# Side-chain replacements in an antibody Fv directed at a RelE/ParE family toxin

The target is a type II toxin-antitoxin system RelE/ParE family toxin from Bacteroidota.

Target sequence (residues cited without a prefix): MARLNWTDQSVLDLINIFDFIAKDSRRFAKITIGKIRDSAKNIRNYPLLGKIVSEINVVEIREVIIGNYRLIYLVVEKDRVDILTVFHSSRLLDIEEFKSRVGRGESHL

Starting Fv (heavy chain H:, light chain L:, each numbered sequentially): VH: EVQLVESGGGLVQPGGSLRLSCAASGFTFSNYFMSWVRQAPGKGPEWVANITQKGDKKHYVDSVKGRFTISRDNAKNSLYLQMNSLRAEDTAVYYCARRALSGSYYDYWGQGTLVTVSS VL: DIQMTQSPSSLSASVGDRVTVTCRASEFFFDDLNWYQQKPGKAPKVLIYAIDRLESGVPSRFSGSGSGTDFTLTISSLQPEDFATYYCQQSFLAESTFGQGTKLEIK

A model of the two together, with the target as the first chain:
């Protein structure tokens, strides 16, 4: 079972999603964040079942849809999954920003 | 080695102010969420405040909102807590704590600095 | 808000005993349940993170388990250096809550 790692950007994304929903309902914001994190934990068992992100077309970069959110992750070897970003599915992926940030991701340590 | 060193604690009267500092070394400070956690005598720890890597989001326990301000200076590898309108119930040892990258736990803590609020 | 309730508040045990401490969360939980040890005059030190994962350098006699809202810390064979207070802790994004603690005294 792969280790799940939430990158800096993905944690900030979750905080932003929470803050947006919590303007109307803190309880619903908690439920929404919980569903996203629970679904992310399921990736640990089957890291390659997520769809390849068509905008990027790299076999290790996968996505799952959770309600109205896209969660994009990187399979790092067979024992780690990095959650790279989470955002509302109505938004377009900013491909150049994403590629730039992923190129820096290994320096977190 | 990772080190966190708090300073700025002391004795203050109710309504007074103190500014706590935490000097960080041995790691890339700007990569981490940082928190203040306090512990009143004979009690368990209580999370006080959190700040994100760039300082763009700050979070507080309800009892200190509007009175305490967390901040960081990444160029100086320093974390701060400005404490205003202090109350007797703010008396505690204040710890600087680093949030782990791989989980929502505190992997390194400083030695703590004592804040005593009494008349 | 999340409340973390530990049981028992204190216990006494002998070297070599198997010791169990429990923690109950009041609300829905997200698998970020952690355990800390604190000795007098020292800061807390993490033992277990993510329910059952042992922090580097922590002796293998410590283990964590649990699901839903109920969690346990187990010391399989108590050592003299394990005399301390133990805290469970949960985080939700940036916010954090600790239990009130379990004081372990050696007979």
């Amino acid at each position: 079972m792969a280790r799940l790692n939430w990158t800096d950007q993905s944690v900030l994304d979750l905080i932003n999603i929470f803050d947006f929903i919590a303007k109307d309902s803190r309880r619903f914001a908690k439920i929404t964040i919980g569903k996203i994190r629970d679904s992310a934990k399921n990736i640990r068992n089957y890291p390659l079942l997520g769809k390849i992100v068509s905008e990027i077309n790299v076999v290790e970069i996968r996505e799952v849809i959770i309600g109205n959110y896209r969660l994009i992750y990187l399979v790092v070897e067979k024992d780690r999954v990095d959650i790279l970003t989470v955002f509302h599915s109505s938004r377009l992926l900013d491909i150049e920003e994403f590629k730039s940030r992923v190129g820096r991701g290994e320096s977190h340590l | 080695e990772v080190q966190l060193v708090e300073s700025g604690g002391g004795l203050v009267q109710p309504g007074g102010s103190l500014r706590l500092s935490c000097a960080a070394s041995g790691f890339t400070f700007s990569n981490y969420f940082m928190s203040w956690v306090r512990q009143a005598p004979g009690k368990g720890p209580e999370w006080v405040a959190n700040i994100t890597q760039k300082g763009d989001k700050k979070h507080y326990v309800d009892s200190v909102k509007g009175r305490f301000t967390i901040s960081r200076d990444n160029a100086k590898n320093s974390l701060y807590l400005q404490m205003n309108s202090l109350r007797a119930e703010d008396t505690a040892v204040y710890y600087c704590a680093r949030r782990a990258l791989s989980g929502s736990y505190y992997d390194y803590w400083g030695q703590g600095t004592l804040v005593t609020v009494s008349s | 808000d999340i409340q973390m309730t530990q049981s028992p508040s204190s216990l006494s045990a002998s070297v070599g005993d198997r010791v169990t401490v429990t923690c109950r969360a009041s609300e829905f939980f997200f698998d970020d349940l952690n355990w800390y040890q604190q000795k007098p005059g020292k800061a807390p030190k993490v033992l277990i993170y993510a329910i059952d994962r042992l922090e580097s350098g922590v002796p293998s006699r410590f283990s964590g388990s649990g699901s839903g809202t109920d969690f346990t810390l187990t010391i399989s064979s108590l050592q003299p250096e394990d005399f301390a207070t133990y805290y469970c802790q949960q985080s939700f994004l940036a916010e954090s809550t600790f239990g009130q603690g379990t004081k372990l005294e050696i007979k």

All structures here are modelled, and every effect on binding is a prediction rather than a measurement.

## H:F33W

H:Phe33, in CDR-H1, packs against the target's helical residues Val11 and Ile15. Given H:F33W, the model would expect essentially unaltered binding, and the starting design remains the parent. Tryptophan keeps both contacts and adds Leu12, so this hydrophobic patch appears to accept a larger ring without rewarding it.

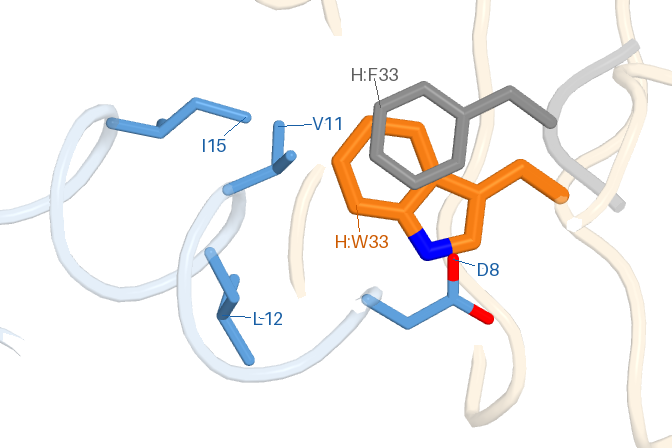
H:F33W beside Asp8, Val11, Leu12 and Ile15, with the old side chain gray, the new one orange and target residues blue. In every panel, a dashed line is a polar contact in that particular model; some don't hold up in repeat predictions, and the text doesn't count them.

## H:Q53Y + H:K57R + H:S104D

In CDR-H2, H:Gln53 hydrogen-bonds to Asp8, while H:Lys57 packs on Ile15, hydrogen-bonds to Asn16 and forms a salt bridge with Asp19. H:Ser104 has no stable contact. Computed against the parent, the outcome is strongly negative for binding, and the mutant is dropped. Its placement on the target is too uncertain to assign contacts or to blame one replacement.

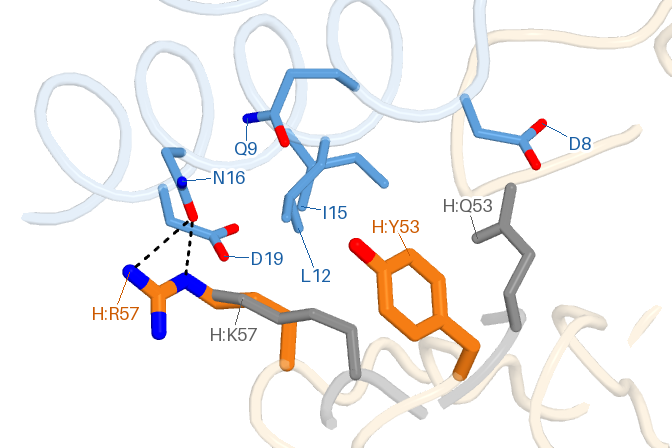
H:K57R and H:Q53Y with Asp8, Gln9, Leu12, Ile15, Asn16 and Asp19.

## H:F33I

This replacement exchanges the ring lying on Val11 and Ile15 for a branched aliphatic group. The predicted interaction loses much of its strength, so the parent stays. No reliable binding mode emerges. Since tryptophan is tolerated, the position probably needs the reach and flat surface of a ring, beyond mere hydrophobicity.

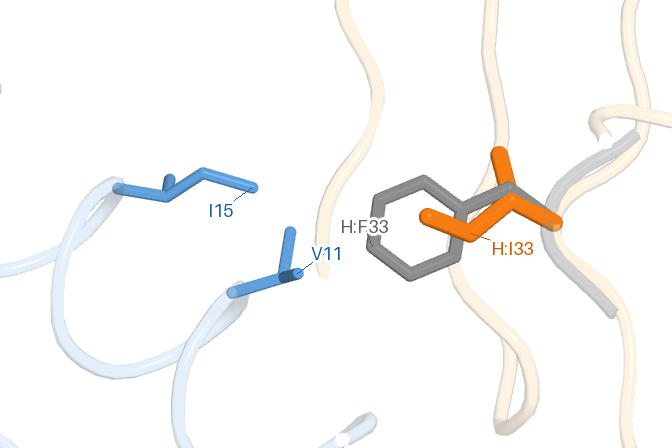
H:F33I laid onto the parent's pose, near Val11 and Ile15.

## H:N31G + L:F92V + L:L93Y

H:Asn31 only grazes Asp8. In CDR-L3, L:Phe92 packs on Phe18, Lys30 and Ile33, and L:Leu93 on Leu14, Ile15, Phe18 and Ile33. Should the binder carry these replacements, its affinity is predicted to fall sharply, and they are discarded. The complex cannot be modelled with confidence. Shrinking one hydrophobic side chain while enlarging its neighbour may spoil the fit, though neither change is isolated.

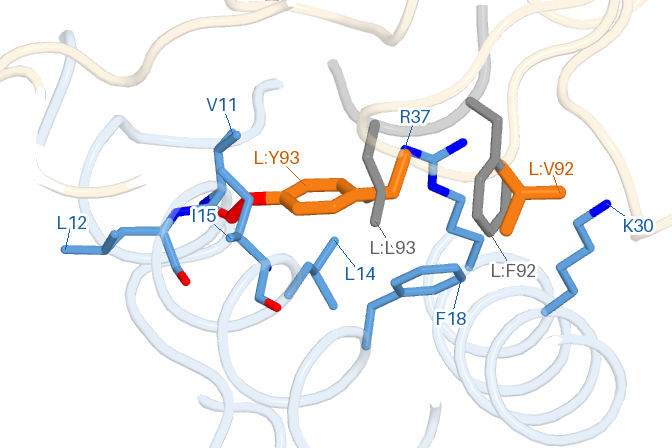
L:L93Y and L:F92V with Leu14, Ile15, Phe18, Lys30 and nearby target residues.

## H:S102N + L:D32Y + L:L93K

H:Ser102 brushes Asn5, L:Asp32 forms a salt bridge with Arg37, and L:Leu93 occupies the hydrophobic patch around Phe18. With these replacements, predicted affinity decreases steeply, and the parent is retained. The mutant has no dependable orientation. Removing an ion pair and putting a charge among nonpolar residues are both plausible causes.

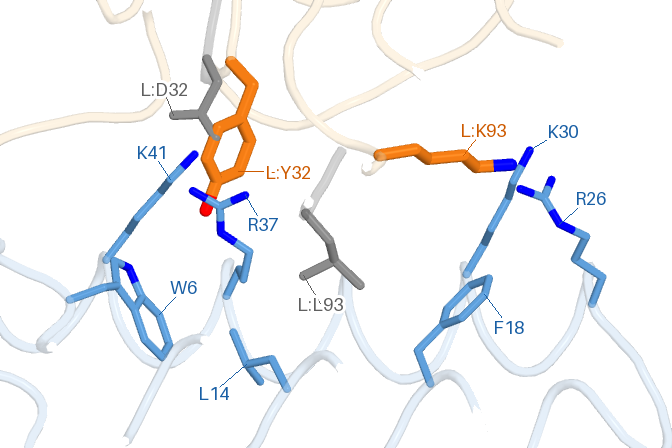
L:L93K and L:D32Y laid onto the parent's pose, near Leu14, Phe18, Arg37 and Lys41.

## H:R99L

H:Arg99, in CDR-H3, makes no persistent target contact in this parent. Given leucine here, the model would expect about the same binding, and arginine stays. Leucine makes no lasting contact either. H:Ser102 gains hydrogen bonds to Trp6 and Asp8, perhaps offsetting the lost packing of H:Phe33 on Val11 and H:Lys57 on Ile15.

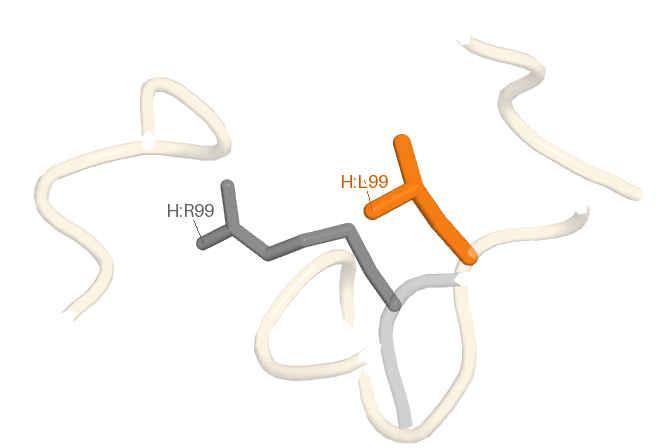
H:R99L, with no target residue close enough to be drawn.

## L:F30H

L:Phe30, in CDR-L1, rests on Gly34. Computed against the parent, the outcome is roughly flat for binding, and the replacement is not kept. Histidine packs on Asp38 instead, apparently trading one modest contact for another.

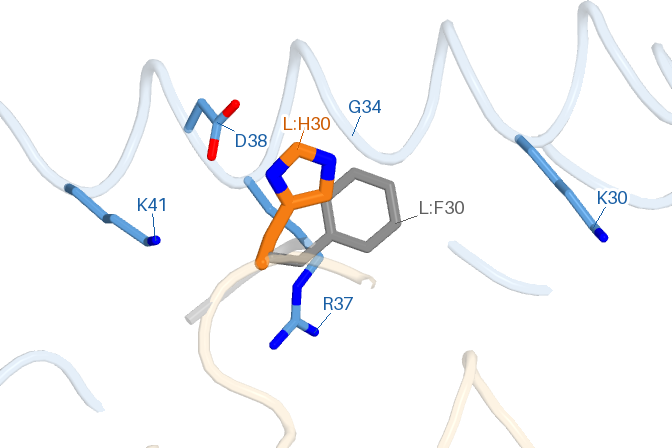
L:F30H with Lys30, Gly34, Arg37, Asp38 and Lys41.

## H:N31Y + H:L101E + L:F92Y

H:Asn31 lies at the edge of Asp8, H:Leu101 skims Trp6 and Asp8, and L:Phe92 packs on Phe18, Lys30 and Ile33. The modelled interaction gains strength, and this mutant becomes the parent.

H:Tyr31 now packs on Arg104, H:Glu101 makes a main-chain hydrogen bond with Asp8, and L:Tyr92 keeps only Ile33. H:Gly103 pairs with the Trp6 backbone and H:Phe33 adds Asp8 and Leu12, although H:Lys57 loses Asn16. Closer heavy-chain engagement may explain the gain, which belongs to the three replacements together.

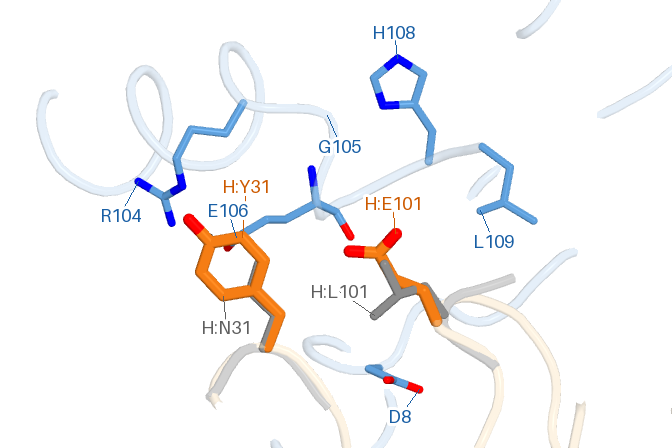
H:L101E and H:N31Y near Asp8, Arg104, Glu106 and His108, with the old binder laid onto the new pose.

## H:D107E

H:Asp107, in CDR-H3, has no stable contact with the target. Should the binder carry glutamate here, its affinity is expected to rise, and the replacement is carried forward.

Glutamate makes no steady contact either, so the effect seems indirect, perhaps through a shift of the loop. H:Arg99 now forms a salt bridge with Asp8. Backbone hydrogen bonds from H:Ser102 to Arg3 and from H:Gly103 to Asn5 replace the two main-chain pairings of the previous parent.

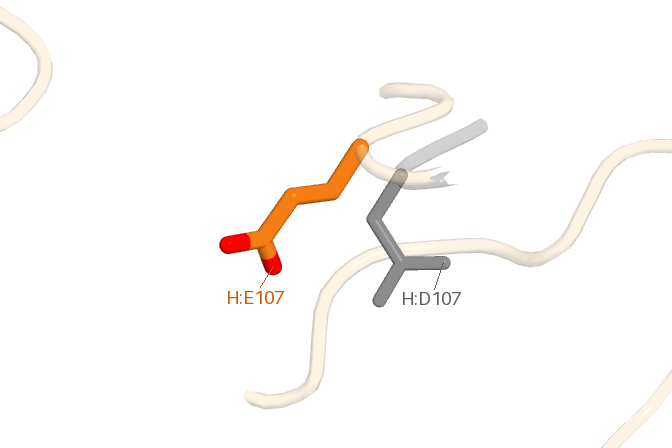
H:D107E, with no target residue near enough to be shown.

## H:Y32H + L:F30D + L:R53G

H:Tyr32 makes only glancing contact with Asp8. In this parent, L:Phe30 packs on Trp6, Leu14 and Arg37, and L:Arg53 lies against the similarly charged Arg3. With all three replaced, predicted affinity increases, making this mutant the parent.

H:His32 hydrogen-bonds to Asp8, L:Asp30 pairs with Lys41 despite the nearby Asp38, and L:Gly53 makes no contact. H:Gln53 gains a hydrogen bond to Gln9. H:Glu101 packs on Asn5 and pairs with the Trp6 backbone, while the backbone bonds of H:Ser102 and H:Gly103 disappear. New polar contacts and relief of the arginine repulsion may both contribute.

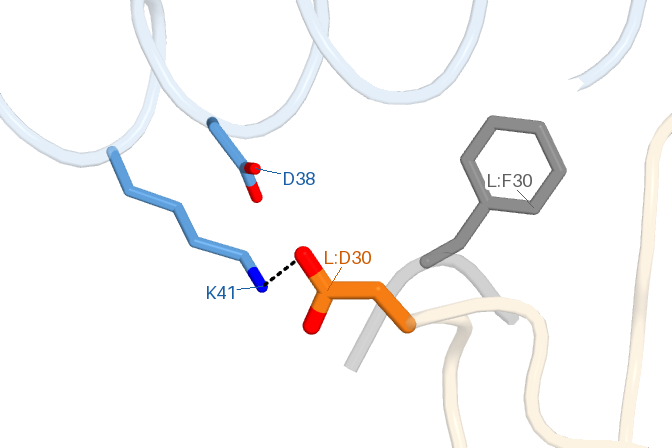
L:F30D with Asp38 and Lys41, the old binder laid onto the new pose.

## H:R99H + L:D31Y + L:L93M

H:Arg99 now bonds to both the Trp6 backbone and the Asp8 carboxylate. L:Asp31 grazes Arg37, and L:Leu93 packs on Leu14, Ile15 and Phe18. Given these replacements, the model would expect greatly diminished binding, and the parent stands.

Methionine preserves the packing and adds Ile33, and L:Tyr31 finds no partner. H:His99 scarcely reaches Asp8, while H:His32 and H:Gln53 lose their hydrogen bonds and H:Glu101 leaves Asn5. Disruption around Asp8 is the likeliest cause, although it is not isolated here.

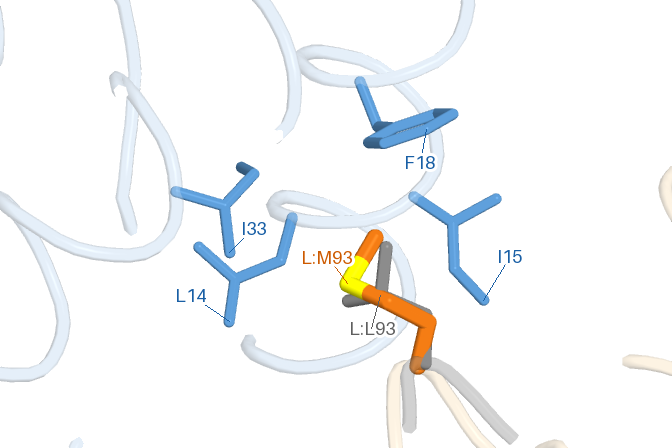
L:L93M with Leu14, Ile15, Phe18 and Ile33.

## H:F33I + L:D32N + L:L93I

H:Phe33 covers Asp8, Val11, Leu12 and Ile15, L:Asp32 pairs with Arg37, and L:Leu93 sits on Leu14, Ile15 and Phe18. The computed outcome is heavily negative for binding, and the mutant is set aside.

L:Ile93 keeps that packing and adds Ile33, but neutral L:Asn32 forfeits the salt bridge. H:Ile33 retains a backbone hydrogen bond to Asp8 yet packs only on Val11, consistent with the need for a ring. H:Gln53 and H:Glu101 also lose contacts.

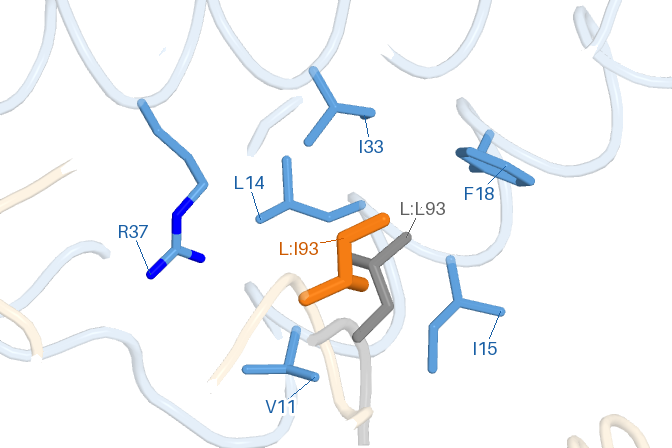
L:L93I with Val11, Leu14, Ile15, Phe18, Ile33 and Arg37.

## H:F33Y + H:R99Y + H:S102E

H:Phe33 lies along the helix from Asp8 to Ile15, H:Arg99 holds Trp6 and Asp8, and H:Ser102 packs on Arg3 and hydrogen-bonds to Asn5. The predicted interaction is far weaker than the parent's, and none of the replacements is kept. No trustworthy structure results. Losing the arginine's charge may matter, but the effects cannot be separated.

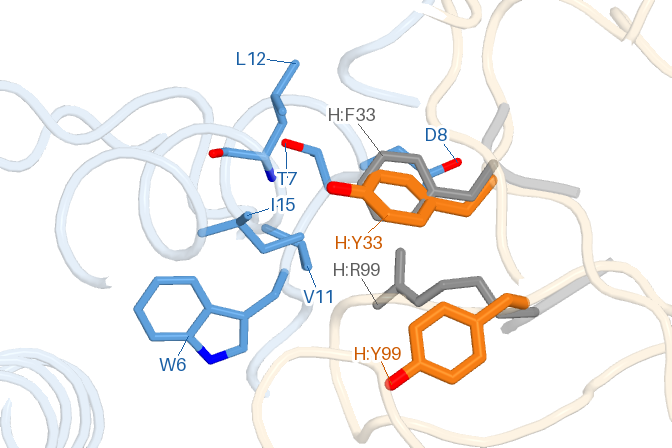
H:F33Y and H:R99Y laid onto the parent's pose, near Trp6, Asp8, Val11, Leu12 and Ile15.

## H:R99Q

This replacement alone removes the arginine bonded to Trp6 and Asp8. Should the binder carry it, affinity is predicted to fall markedly, so arginine is retained.

The shorter, uncharged glutamine hardly meets Asp8. The contacts of H:His32 with Asp8, H:Gln53 with Gln9 and H:Glu101 with Asn5 also vanish, and new ones to Arg80 and Asn5 from H:Ser102 and H:Gly103 do not compensate. Arginine appears to organize this polar network. The earlier tolerance of leucine probably reflects a parent in which it was not yet engaged.

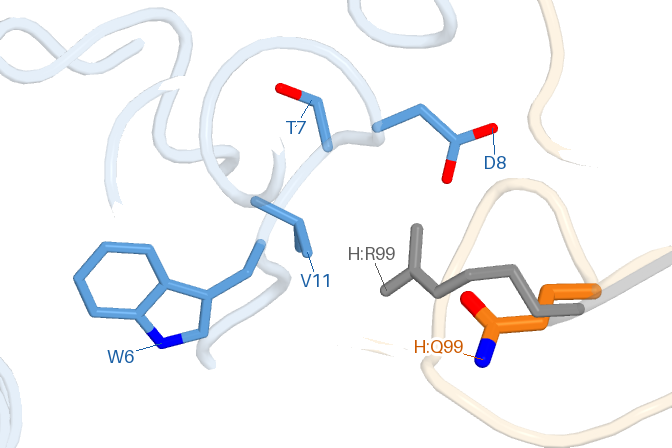
H:R99Q with Trp6, Thr7, Asp8 and Val11.

## H:Y31D + H:K57Y + H:E101L

H:Tyr31 packs on and hydrogen-bonds to Arg104, H:Lys57 contacts Ile15 and Asp19, and H:Glu101 runs along Asn5, Trp6 and Thr7. With these replacements, predicted affinity decreases greatly, and the parent is unchanged.

H:Asp31 loses Arg104 and sits at the fringe of the like-charged Asp8. H:Leu101 leaves the strand for His108. H:Tyr57 packs on Leu12 and Ile15 but reduces the Asp19 salt bridge to a hydrogen bond. H:His32, H:Phe33 and H:Gln53 also shed contacts, suggesting a broadly loosened heavy-chain interface.

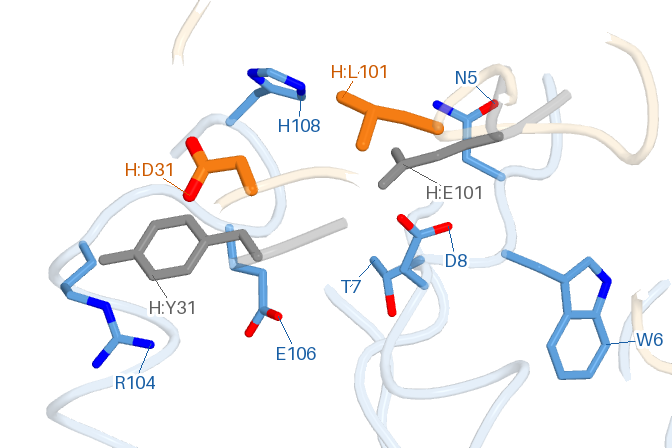
H:E101L and H:Y31D with Asn5, Trp6, Thr7, Asp8, Arg104 and His108.

## H:K57R

H:Lys57 packs on Ile15 and forms a salt bridge with Asp19. Given arginine here, the model would expect little change in binding, and lysine stays. Arginine keeps the salt bridge and exchanges Ile15 packing for a hydrogen bond to Asn16, while H:Thr52 loses Leu12. Either cation seems adequate.

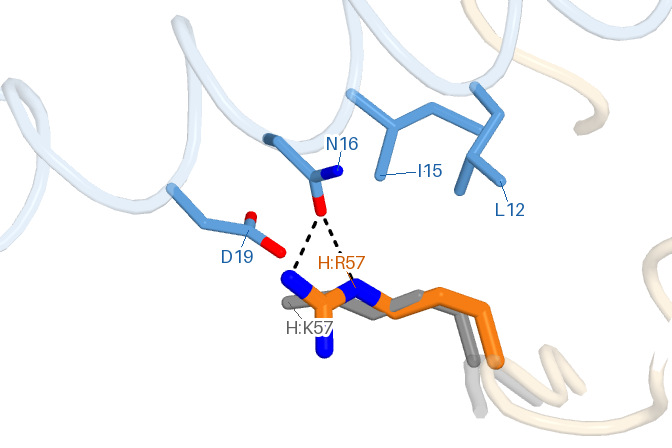
H:K57R with Leu12, Ile15, Asn16 and Asp19.

## Final design and target preferences

The best design carries H:N31Y + H:Y32H + H:L101E + H:D107E + L:F30D + L:R53G + L:F92Y. It is predicted to bind far better than the starting Fv, with a confidently modelled interface.

Final sequence: VH: EVQLVESGGGLVQPGGSLRLSCAASGFTFSYHFMSWVRQAPGKGPEWVANITQKGDKKHYVDSVKGRFTISRDNAKNSLYLQMNSLRAEDTAVYYCARRAESGSYYEYWGQGTLVTVSS VL: DIQMTQSPSSLSASVGDRVTVTCRASEFFDDDLNWYQQKPGKAPKVLIYAIDGLESGVPSRFSGSGSGTDFTLTISSLQPEDFATYYCQQSYLAESTFGQGTKLEIK

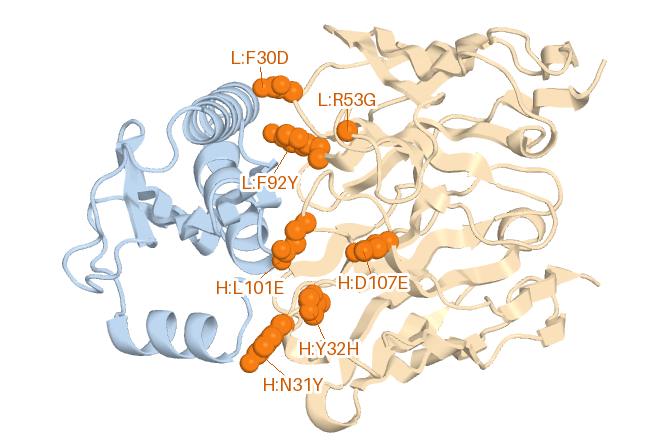
The final complex, with the target pale blue, the binder pale orange and side chains that differ from the start as orange spheres.

The predictions favor a hydrophobic core on the target's helices. This means an aromatic ring at H:33 over Val11, Leu12 and Ile15, with L:Tyr92 and L:Leu93 covering Leu14, Ile15, Phe18 and Ile33. Beside it, they favor a polar network around Asp8 and the preceding strand, built from H:Arg99, H:His32, H:Gln53, H:Glu101 and H:Ser102, and apparently helped indirectly by H:Glu107.

At the rim, the favored design places a cation at H:57 opposite Asp19, tyrosine at H:31 against Arg104, and acids at L:27, L:30 and L:32 opposite Lys30, Lys41 and Arg37.

The clearest changes to avoid are isoleucine at H:33 and loss of H:Arg99 once it engages Asp8. Evidence from combined replacements also argues, less firmly, against neutralizing L:Asp32, putting a charged or aromatic side chain at L:93, or leaving a positive charge at L:53 beside Arg3.